# Mutating a minibinder against a bacterial DUF3750 domain-containing protein

Target, a DUF3750 domain-containing protein: MISSGRPHWSNASHASSGQAPEAATTPDAVLQIYAARTWGLRGALASHSWITSKRRGADHYLRYEVIGWRAFRGRPPLRVGRGIPDAEWFSSVPLLLVDRRGEGVEELIDKVETAVRSYPHAEDYSTWPGPNSNTFTAYIGRQVPELGLDLPPTAIGKDYLPEGALFGRPPGGRGFQVSLYGVAGVLMGLEEGFEINLFGLVIGLDLNPPALKLPGLGRLGWN

Starting binder: SYEVSEEALAWLFSEFDYFFDRYRDDPAYNPLRDIHLAFKNSDDHSLDALADFIEQILDAAEENGVTNPNLIHNGREFLAYLRAPDDDEIDFFQ

Here is the predicted structure of the unmutated complex.
């Protein structure tokens, strides 16, 4: 009984990875942020990220995401719509970065949606250095520090500060960041620890919990 | 409203130029590169023509034993995207 039109997807058919609760049997509000490894023609060890929510009592999730391929269909990169929250991306199981459920989450969704409406690059897309999907997700994290977002070092574009600013907060929303269009910079963040970015390649050290962050490999940590 | 732009096509062509340059010493890729150059130089870059181009690349890859996962996985995902109906986007912006 599968539709030939692949409902809920602007990309190829993507199966649920089983990480999000089923909407039909979960009355609680849910807010989650995912990153998935993806492969590009230039190679390779980058990630795509997105935000997803389900309001209390809803029978569906929304996805909030920036997708560069929408340009080929004459659409703005920023998309908000129904979709599978935890869909595999290029057959890769996504990494769950933020998982909030139940009490307080409706208000958190409201804050996220306010941040989405204020995103300054809804009509722009650049795979490198940004603005891209990770630029968008990082922007939301900066606007809503309660999320505690720590994007992986493979999330190329996360350090592209809004409107090309040189100074700002890290994607987790707490700390200090200097960044030249996401291609060179440093940050000291409560969620991220210390990171150095050289041409989009991120090296970092996180202290809570301890981890080493390496280009291409991602987060390598204790705990 | 947002239109497909010369900029998006230029980016796509740059991606394929880079990819085929990387594999320039592998003759299995030559038919694929020829398809790319023919499409790049064509006068029809509509959505349908783009989808046909990606399909031709994937067909040629199969015919020539090219199994590169960056090409195959990206190509299949992109082709499905190009031929999909509009998604469940909502009128979120007022």
């Amino acid at each position: 009984m599968i539709s030939s039109g692949r409902p809920h997807w602007s990309n190829a058919s993507h199966a649920s990875s089983g990480q999000a609760p089923e909407a039909a049997t979960t009355p609680d509000a849910v807010l989650q942020i995912y990153a998935a490894r993806t492969w590009g023609l230039r190679g390779a060890l980058a990630s795509h990220s997105w935000i997803t929510s389900k309001r209390r009592g809803a029978d569906h999730y929304l996805r909030y995401e920036v997708i560069g391929w929408r340009a080929f269909r004459g659409r703005p990169p920023l998309r908000v719509g129904r979709g599978i929250p935890d869909a595999e991306w290029f057959s890769s199981v996504p990494l769950l970065l933020v998982d909030r459920r139940g009490e307080g989450v409706e208000e958190l969704i409201d804050k996220v949606e306010t941040a989405v409406r204020s995103y300054p690059h809804a009509e722009d897309y650049s795979t490198w250095p940004g603005p891209n999907s990770n630029t968008f997700t990082a922007y939301i994290g900066r606007q809503v520090p309660e999320l505690g977002l720590d994007l992986p070092p493979t999330a190329i574009g996360k350090d592209y500060l809004p409107e090309g600013a040189l100074f700002g907060r890290p994607p987790g929303g707490r700390g200090f960041q200097v960044s030249l269009y996401g291609v060179a910079g440093v940050l000291m963040g409560l969620e991220e620890g210390f990171e150095i970015n050289l041409f989009g390649l991120v090296i970092g050290l996180d202290l809570n919990p301890p981890a080493l962050k390496l280009p291409g490999l991602g987060r390598l940590g204790w705990n | 409203s947002y239109e497909v732009s010369e900029e998006a096509l230029a980016w796509l062509f740059s991606e394929f130029d880079y990819f085929f340059d990387r594999y320039r010493d592998d003759p299995a890729y030559n038919p694929l590169r020829d398809i790319h150059l023919a499409f790049k130089n064509s006068d029809d870059h509509s959505l349908d023509a783009l989808a046909d181009f990606i399909e031709q690349i994937l067909d040629a890859a199969e015919e020539n034993g090219v199994t590169n996962p960056n090409l195959i996985h990206n190509g299949r995902e992109f082709l499905a995207y190009l031929r999909a109906p509009d998604d469940d986007e909502i009128d979120f912006f007022q």

Every structure and binding outcome here is predicted by computation rather than measured.

## Trial 1: Asp88Lys+Phe93Gly

In the binder's tail, Asp88 pairs backbones with target Arg82, and Phe93 rests on target Leu78. With both mutations in place, the binder is predicted to fall far short of the starting design, which remains the incumbent.

No reliable pose emerges. Lysine may repel the arginine, while glycine removes a hydrophobic side chain.

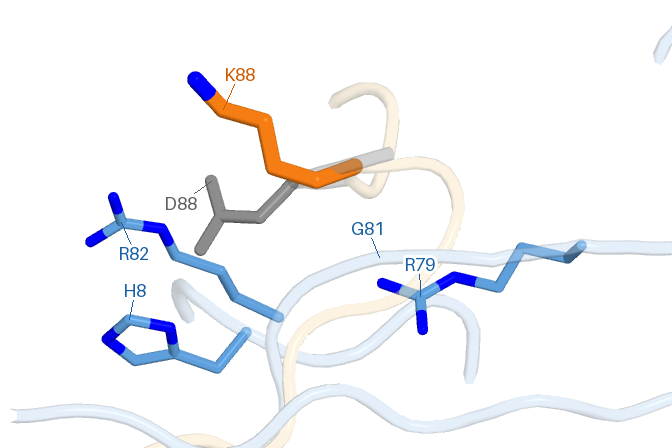
Asp88Lys near target Arg79 and Arg82, with the old side chain gray, the new one orange and target residues blue. The close-ups each come from a single predicted structure, whose polar contacts are dashed; the discussion ignores those that don't recur across predictions.

## Trial 2: Tyr2His+Ala8Val+Arg22Asn

Binder Tyr2 lies against target Ala71, Gly74, Arg75 and Pro76. In helix 1, Ala8 meets target Phe72 and Arg22 grazes target Arg42. Following these mutations, predicted binding is reduced.

The binder shifts: Val8 keeps the Phe72 contact, His2 only brushes that ring, and Asn22 has no steady partner. Losing tyrosine's broad packing may contribute.

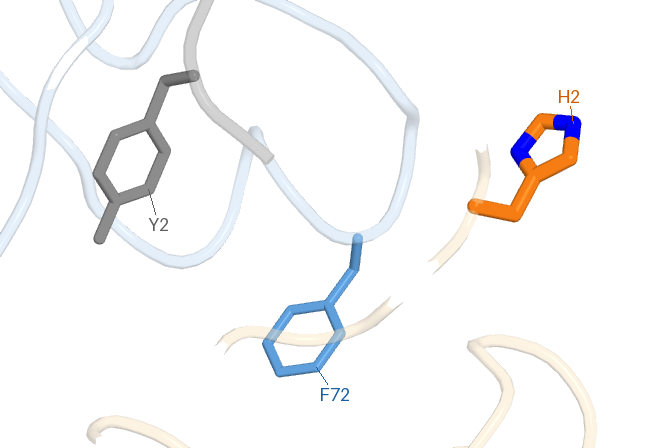
Tyr2His beside target Phe72.

## Trial 3: Glu3Asp+Leu12Arg

Binder Glu3 skims target Ala71 and Gly74, while Leu12 in helix 1 presses against target Phe72. Carrying these mutations, the design is expected to bind far more weakly than the incumbent.

Its placement is uncertain. Arginine plausibly puts charge where the aromatic ring needs nonpolar cover.

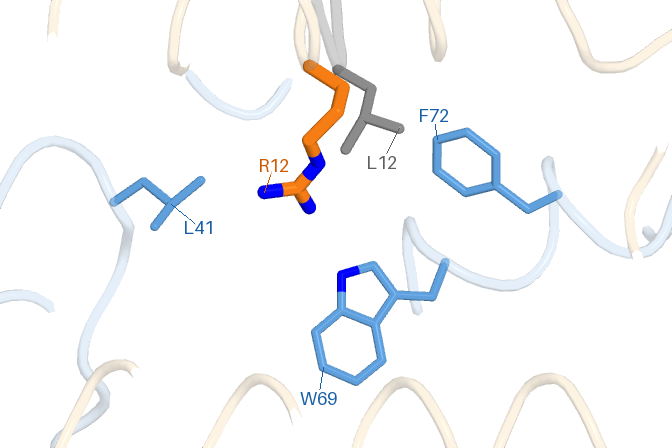
Leu12Arg with target Leu41, Trp69 and Phe72.

## Trial 4: Tyr2Leu+Asn70Val+Glu89Ile

Binder Tyr2 covers the target patch around Gly74, Asn70 in helix 4 touches target Gly40, and tail residue Glu89 forms salt bridges with target Arg70 and Arg75. Owing to these mutations, the modelled complex weakens.

The new contacts are unresolved, but isoleucine cannot form salt bridges, which is one likely cost.

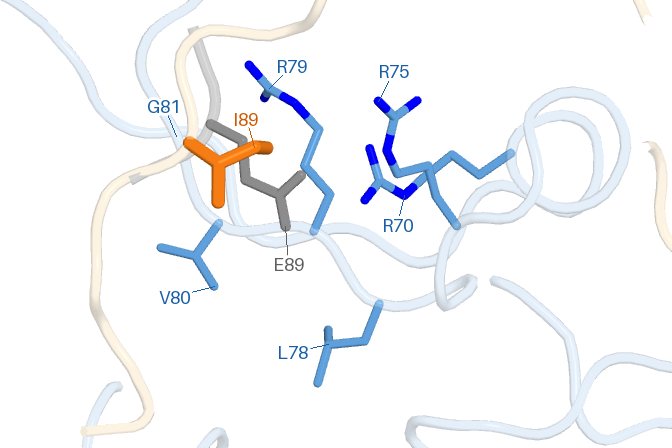
Glu89Ile among target Arg70, Arg75 and Arg79.

## Trial 5: Val4Ser+Ala8Ile

Binder Val4 and Ala8 both touch target Phe72, and Val4 also meets target Arg73. When these mutations enter the incumbent, predicted binding holds about steady, and they are not kept.

In a shifted pose, Ser4 hydrogen-bonds to the backbone of target Tyr125, and Ile8 contacts target Gly68, Trp69, Phe72 and Tyr125. Binder Leu12 leaves Phe72, so gains and losses may cancel.

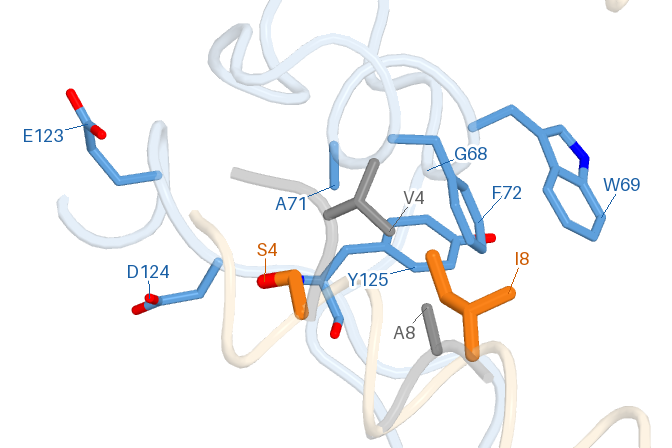
Val4Ser+Ala8Ile with target Trp69, Phe72 and Tyr125.

## Trial 6: Glu15Asn+Leu47Ala+Leu82Pro

Binder Glu15 forms a salt bridge with target Arg42. Leu47 leans on target Arg73, which also hydrogen-bonds to the binder backbone at Leu82. With these mutations in place, the binder is predicted to greatly underperform the incumbent.

No dependable pose results. Asparagine lacks the charge, alanine offers less packing, and proline may distort helix 4.

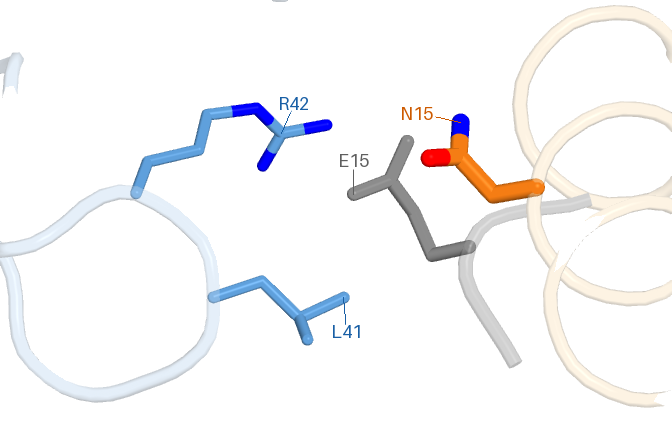
Glu15Asn beside target Leu41 and Arg42.

## Trial 7: Leu47Val+Asn70Asp+His73Asn

Binder Leu47, in helix 3, contacts target Arg73. In helix 4, Asn70 meets target Gly40, and His73 meets target Trp39 and Phe90. Following these mutations, predicted binding is enhanced, and this variant becomes the incumbent.

Val47 retains its contact, Asp70 only grazes Gly40, and Asn73 has no steady partner. Binder Phe16 and Phe19 also leave target Leu41, so the contacts do not explain the gain.

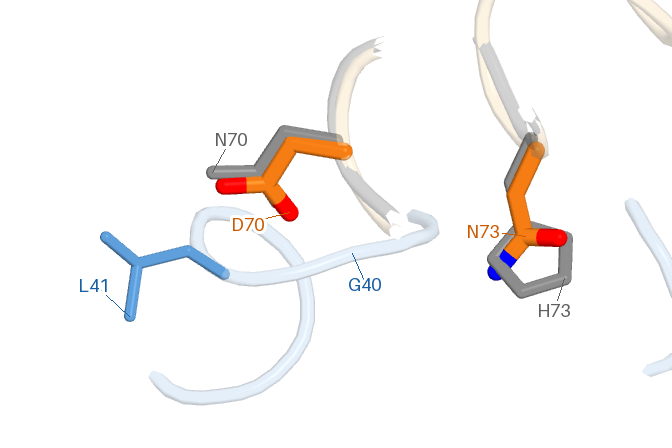
Asn70Asp+His73Asn near target Gly40 and Leu41.

## Trial 8: Tyr2Gln+Arg83Ala+Asp86Asn

In the incumbent, Tyr2 hydrogen-bonds to target Arg75, Asp86 forms a salt bridge with target Arg73, and Arg83 makes no lasting contact. Carrying these mutations, the design is predicted to be a much weaker binder.

Gln2 engages target Arg73 and Ala83 touches target Trp9, but Asn86 merely skims nearby arginines. The lost charge may matter, as may lost bonds from the backbones of binder Tyr81 and Ala84 to Arg73.

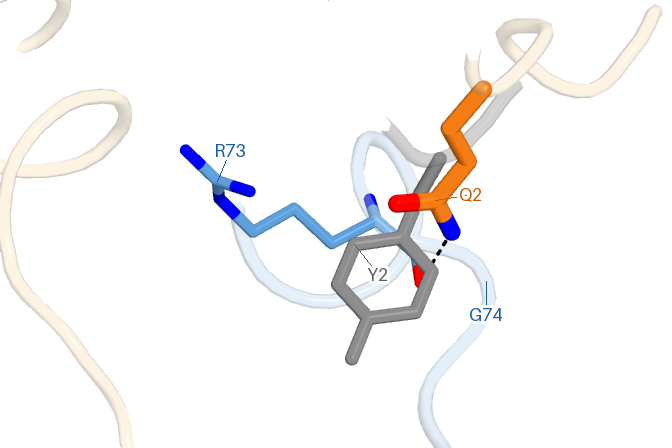
Tyr2Gln beside target Arg73 and Gly74.

## Trial 9: Ala8Ser+Leu50Ala+Phe92Tyr

Binder Ala8 and Leu50 contact target Phe72, while Phe92 nestles among target Val80, Glu113, Val116 and Arg117. Owing to these mutations, the modelled complex weakens sharply.

The binder cannot be placed with confidence. Packing around Phe72 may thin, and tyrosine's hydroxyl may fit its site poorly.

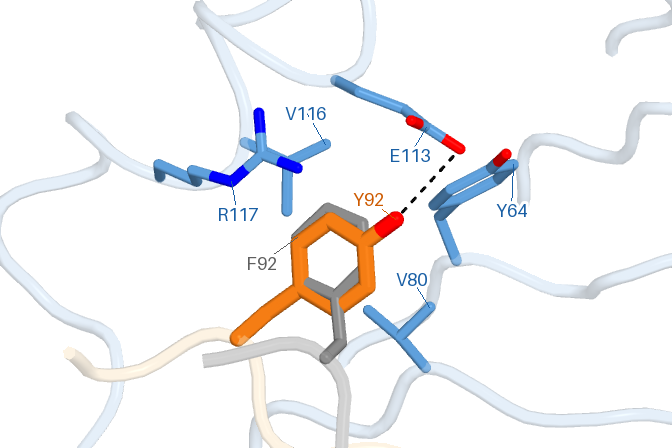
Phe92Tyr among target Val80, Glu113, Val116 and Arg117.

## Trial 10: Ala84Glu+Pro85Tyr+Phe92Asn

The backbone of binder Ala84 hydrogen-bonds to target Arg73, which Pro85 brushes, and Phe92 occupies the site by target Val116. When these mutations are introduced, predicted binding declines steeply.

The binder moves: Glu84 bonds to the backbone of target Trp9, Tyr85 grazes target His8 and Arg75, and Asn92 disengages. Losing the aromatic anchor probably contributes.

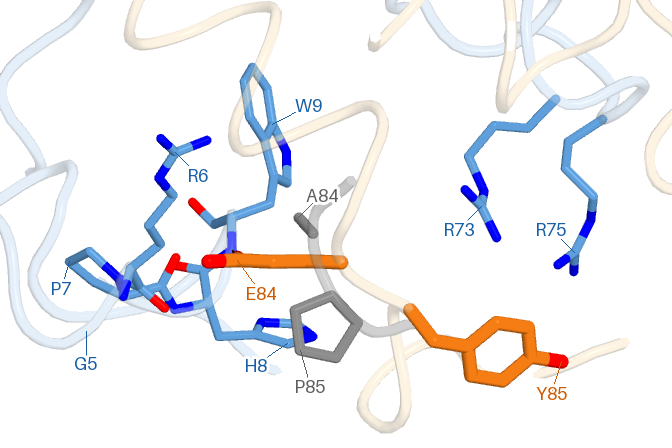
Ala84Glu+Pro85Tyr with target His8, Trp9, Arg73 and Arg75.

## Trial 11: Glu89Gln+Phe92Arg

Binder Glu89 pairs with target Arg70 and Arg75, and Phe92 lies against target Val80 and Val116. With these mutations in place, the binder is predicted to underperform the incumbent.

Gln89 manages only a hydrogen bond to Arg70, and Arg92 finds no stable partner. Binder Asp88 also loses its backbone pairing, suggesting a loosened tail.

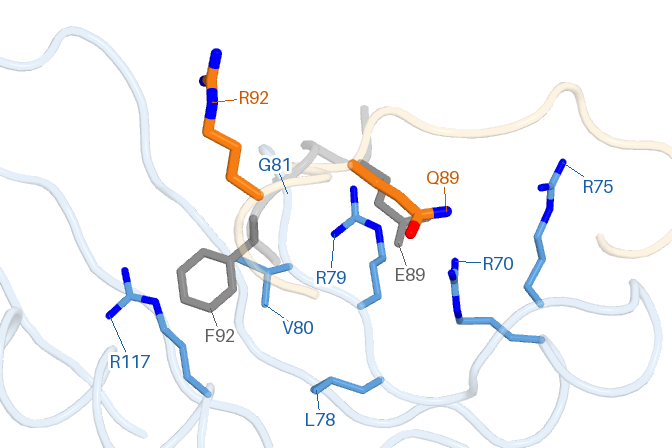
Glu89Gln+Phe92Arg with target Arg70, Arg75, Val80 and Arg117.

## Trial 12: Arg83Leu+Asp87Tyr

Binder Arg83 has no steady target contact, whereas Asp87 forms a salt bridge with target Arg79. Following these mutations, computed binding is greatly reduced.

In an altered pose, Leu83 reaches target Trp9 and Tyr87 is unengaged. The added packing apparently cannot replace the charge pair.

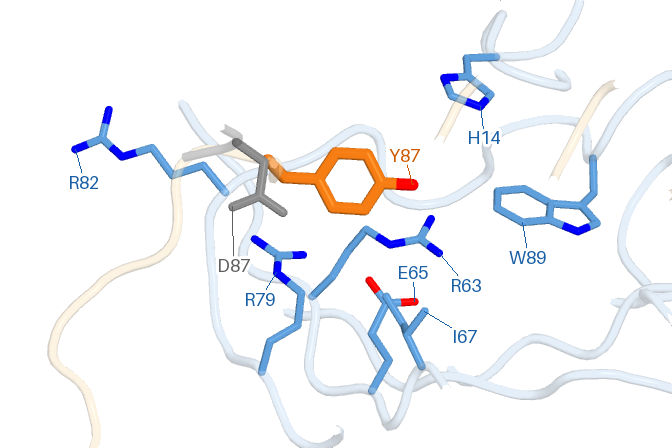
Asp87Tyr near target Arg79 and Arg82.

## Trial 13: Glu77Arg+Tyr81Trp

In binder helix 4, Glu77 hydrogen-bonds to target Ser13 and touches target Trp69 and Phe90. Tyr81 lies against target Trp69, Arg70 and Arg73. Carrying these mutations, the design is expected to bind far more weakly.

Arg77 meets target Trp9 and Ser13, while Trp81 keeps the packing but loses tyrosine's hydrogen bond to the Arg70 backbone. Either that loss or the charge reversal could be responsible.

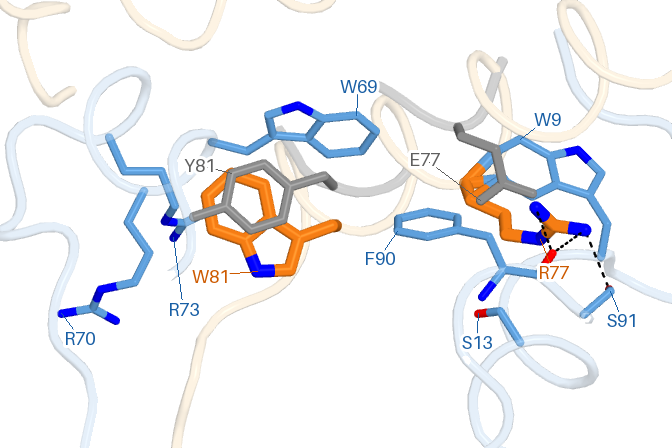
Glu77Arg+Tyr81Trp with target Trp9, Ser13, Trp69 and Arg70.

## Trial 14: Ala8Pro+Asn74Phe

Binder Ala8 sits against target Ala71 and Phe72, while Asn74 in helix 4 hardly reaches target Trp39 and Trp69. Owing to these mutations, the modelled complex strengthens greatly, and this variant becomes the incumbent.

Pro8 keeps alanine's contacts, and Phe74 settles against target Leu41 and Trp69. Binder Ser14 gains a hydrogen bond to target Arg42. Filling a hydrophobic gap is a plausible reason, though neither mutation is tested alone.

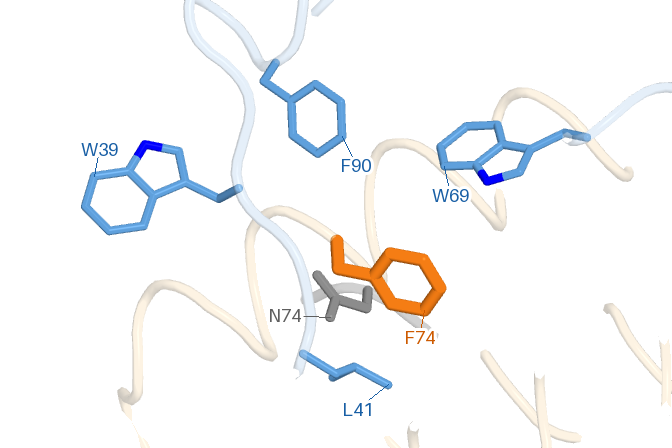
Asn74Phe among target Trp39, Leu41, Trp69 and Phe90.

## Trial 15: Glu15Gln+Asp88Trp

Binder Glu15 touches target Leu41 and forms a salt bridge with target Arg42, while Asp88 pairs backbones with target Arg82. When these mutations enter the incumbent, predicted binding declines sharply.

Trp88 preserves the pairing and adds contact with target Gly83, but Gln15 only skims its former partners. Removing negative charge beside both arginines is the likely cost.

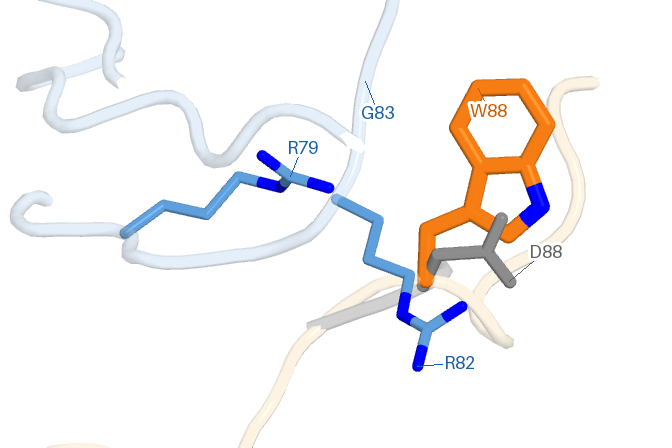
Asp88Trp beside target Arg79, Arg82 and Gly83.

## What the predictions favor

The best design comes from trial 14. It carries Ala8Pro+Leu47Val+Asn70Asp+His73Asn+Asn74Phe and is predicted to bind far better than the start.

Final binder: SYEVSEEPLAWLFSEFDYFFDRYRDDPAYNPLRDIHLAFKNSDDHSVDALADFIEQILDAAEENGVTNPDLINFGREFLAYLRAPDDDEIDFFQ

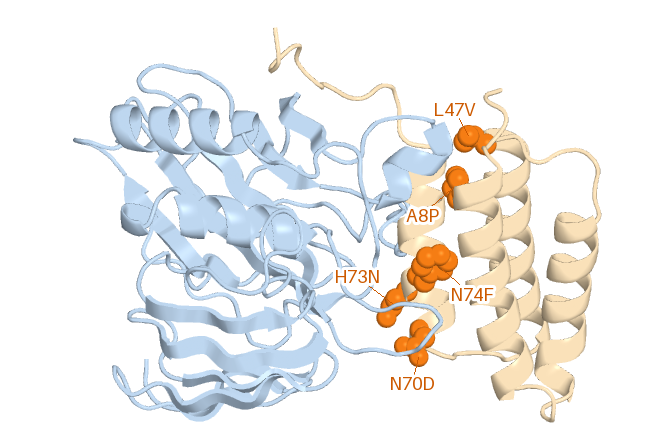
The final complex, with the target pale blue, the binder pale orange and mutated side chains as orange spheres.

The predictions favor nonpolar cover for the target's hydrophobic residues: binder Pro8, Trp11, Leu12, Leu50 and Phe78 around target Phe72, and binder Phe74 against target Leu41 and Trp69. In the tail, they favor hydrophobic Ile90, Phe92 and Phe93, with backbone pairing to target Val80 and Arg82. Acidic binder residues at 15, 87, 88 and 89 suit the target's arginines, and binder Tyr2, Glu77 and Tyr81 appear worth keeping.

Since mutations always come in groups here, these preferences are inferences. They argue against neutralizing or reversing those acids, putting charge at binder position 12, and replacing Phe92 with anything more polar.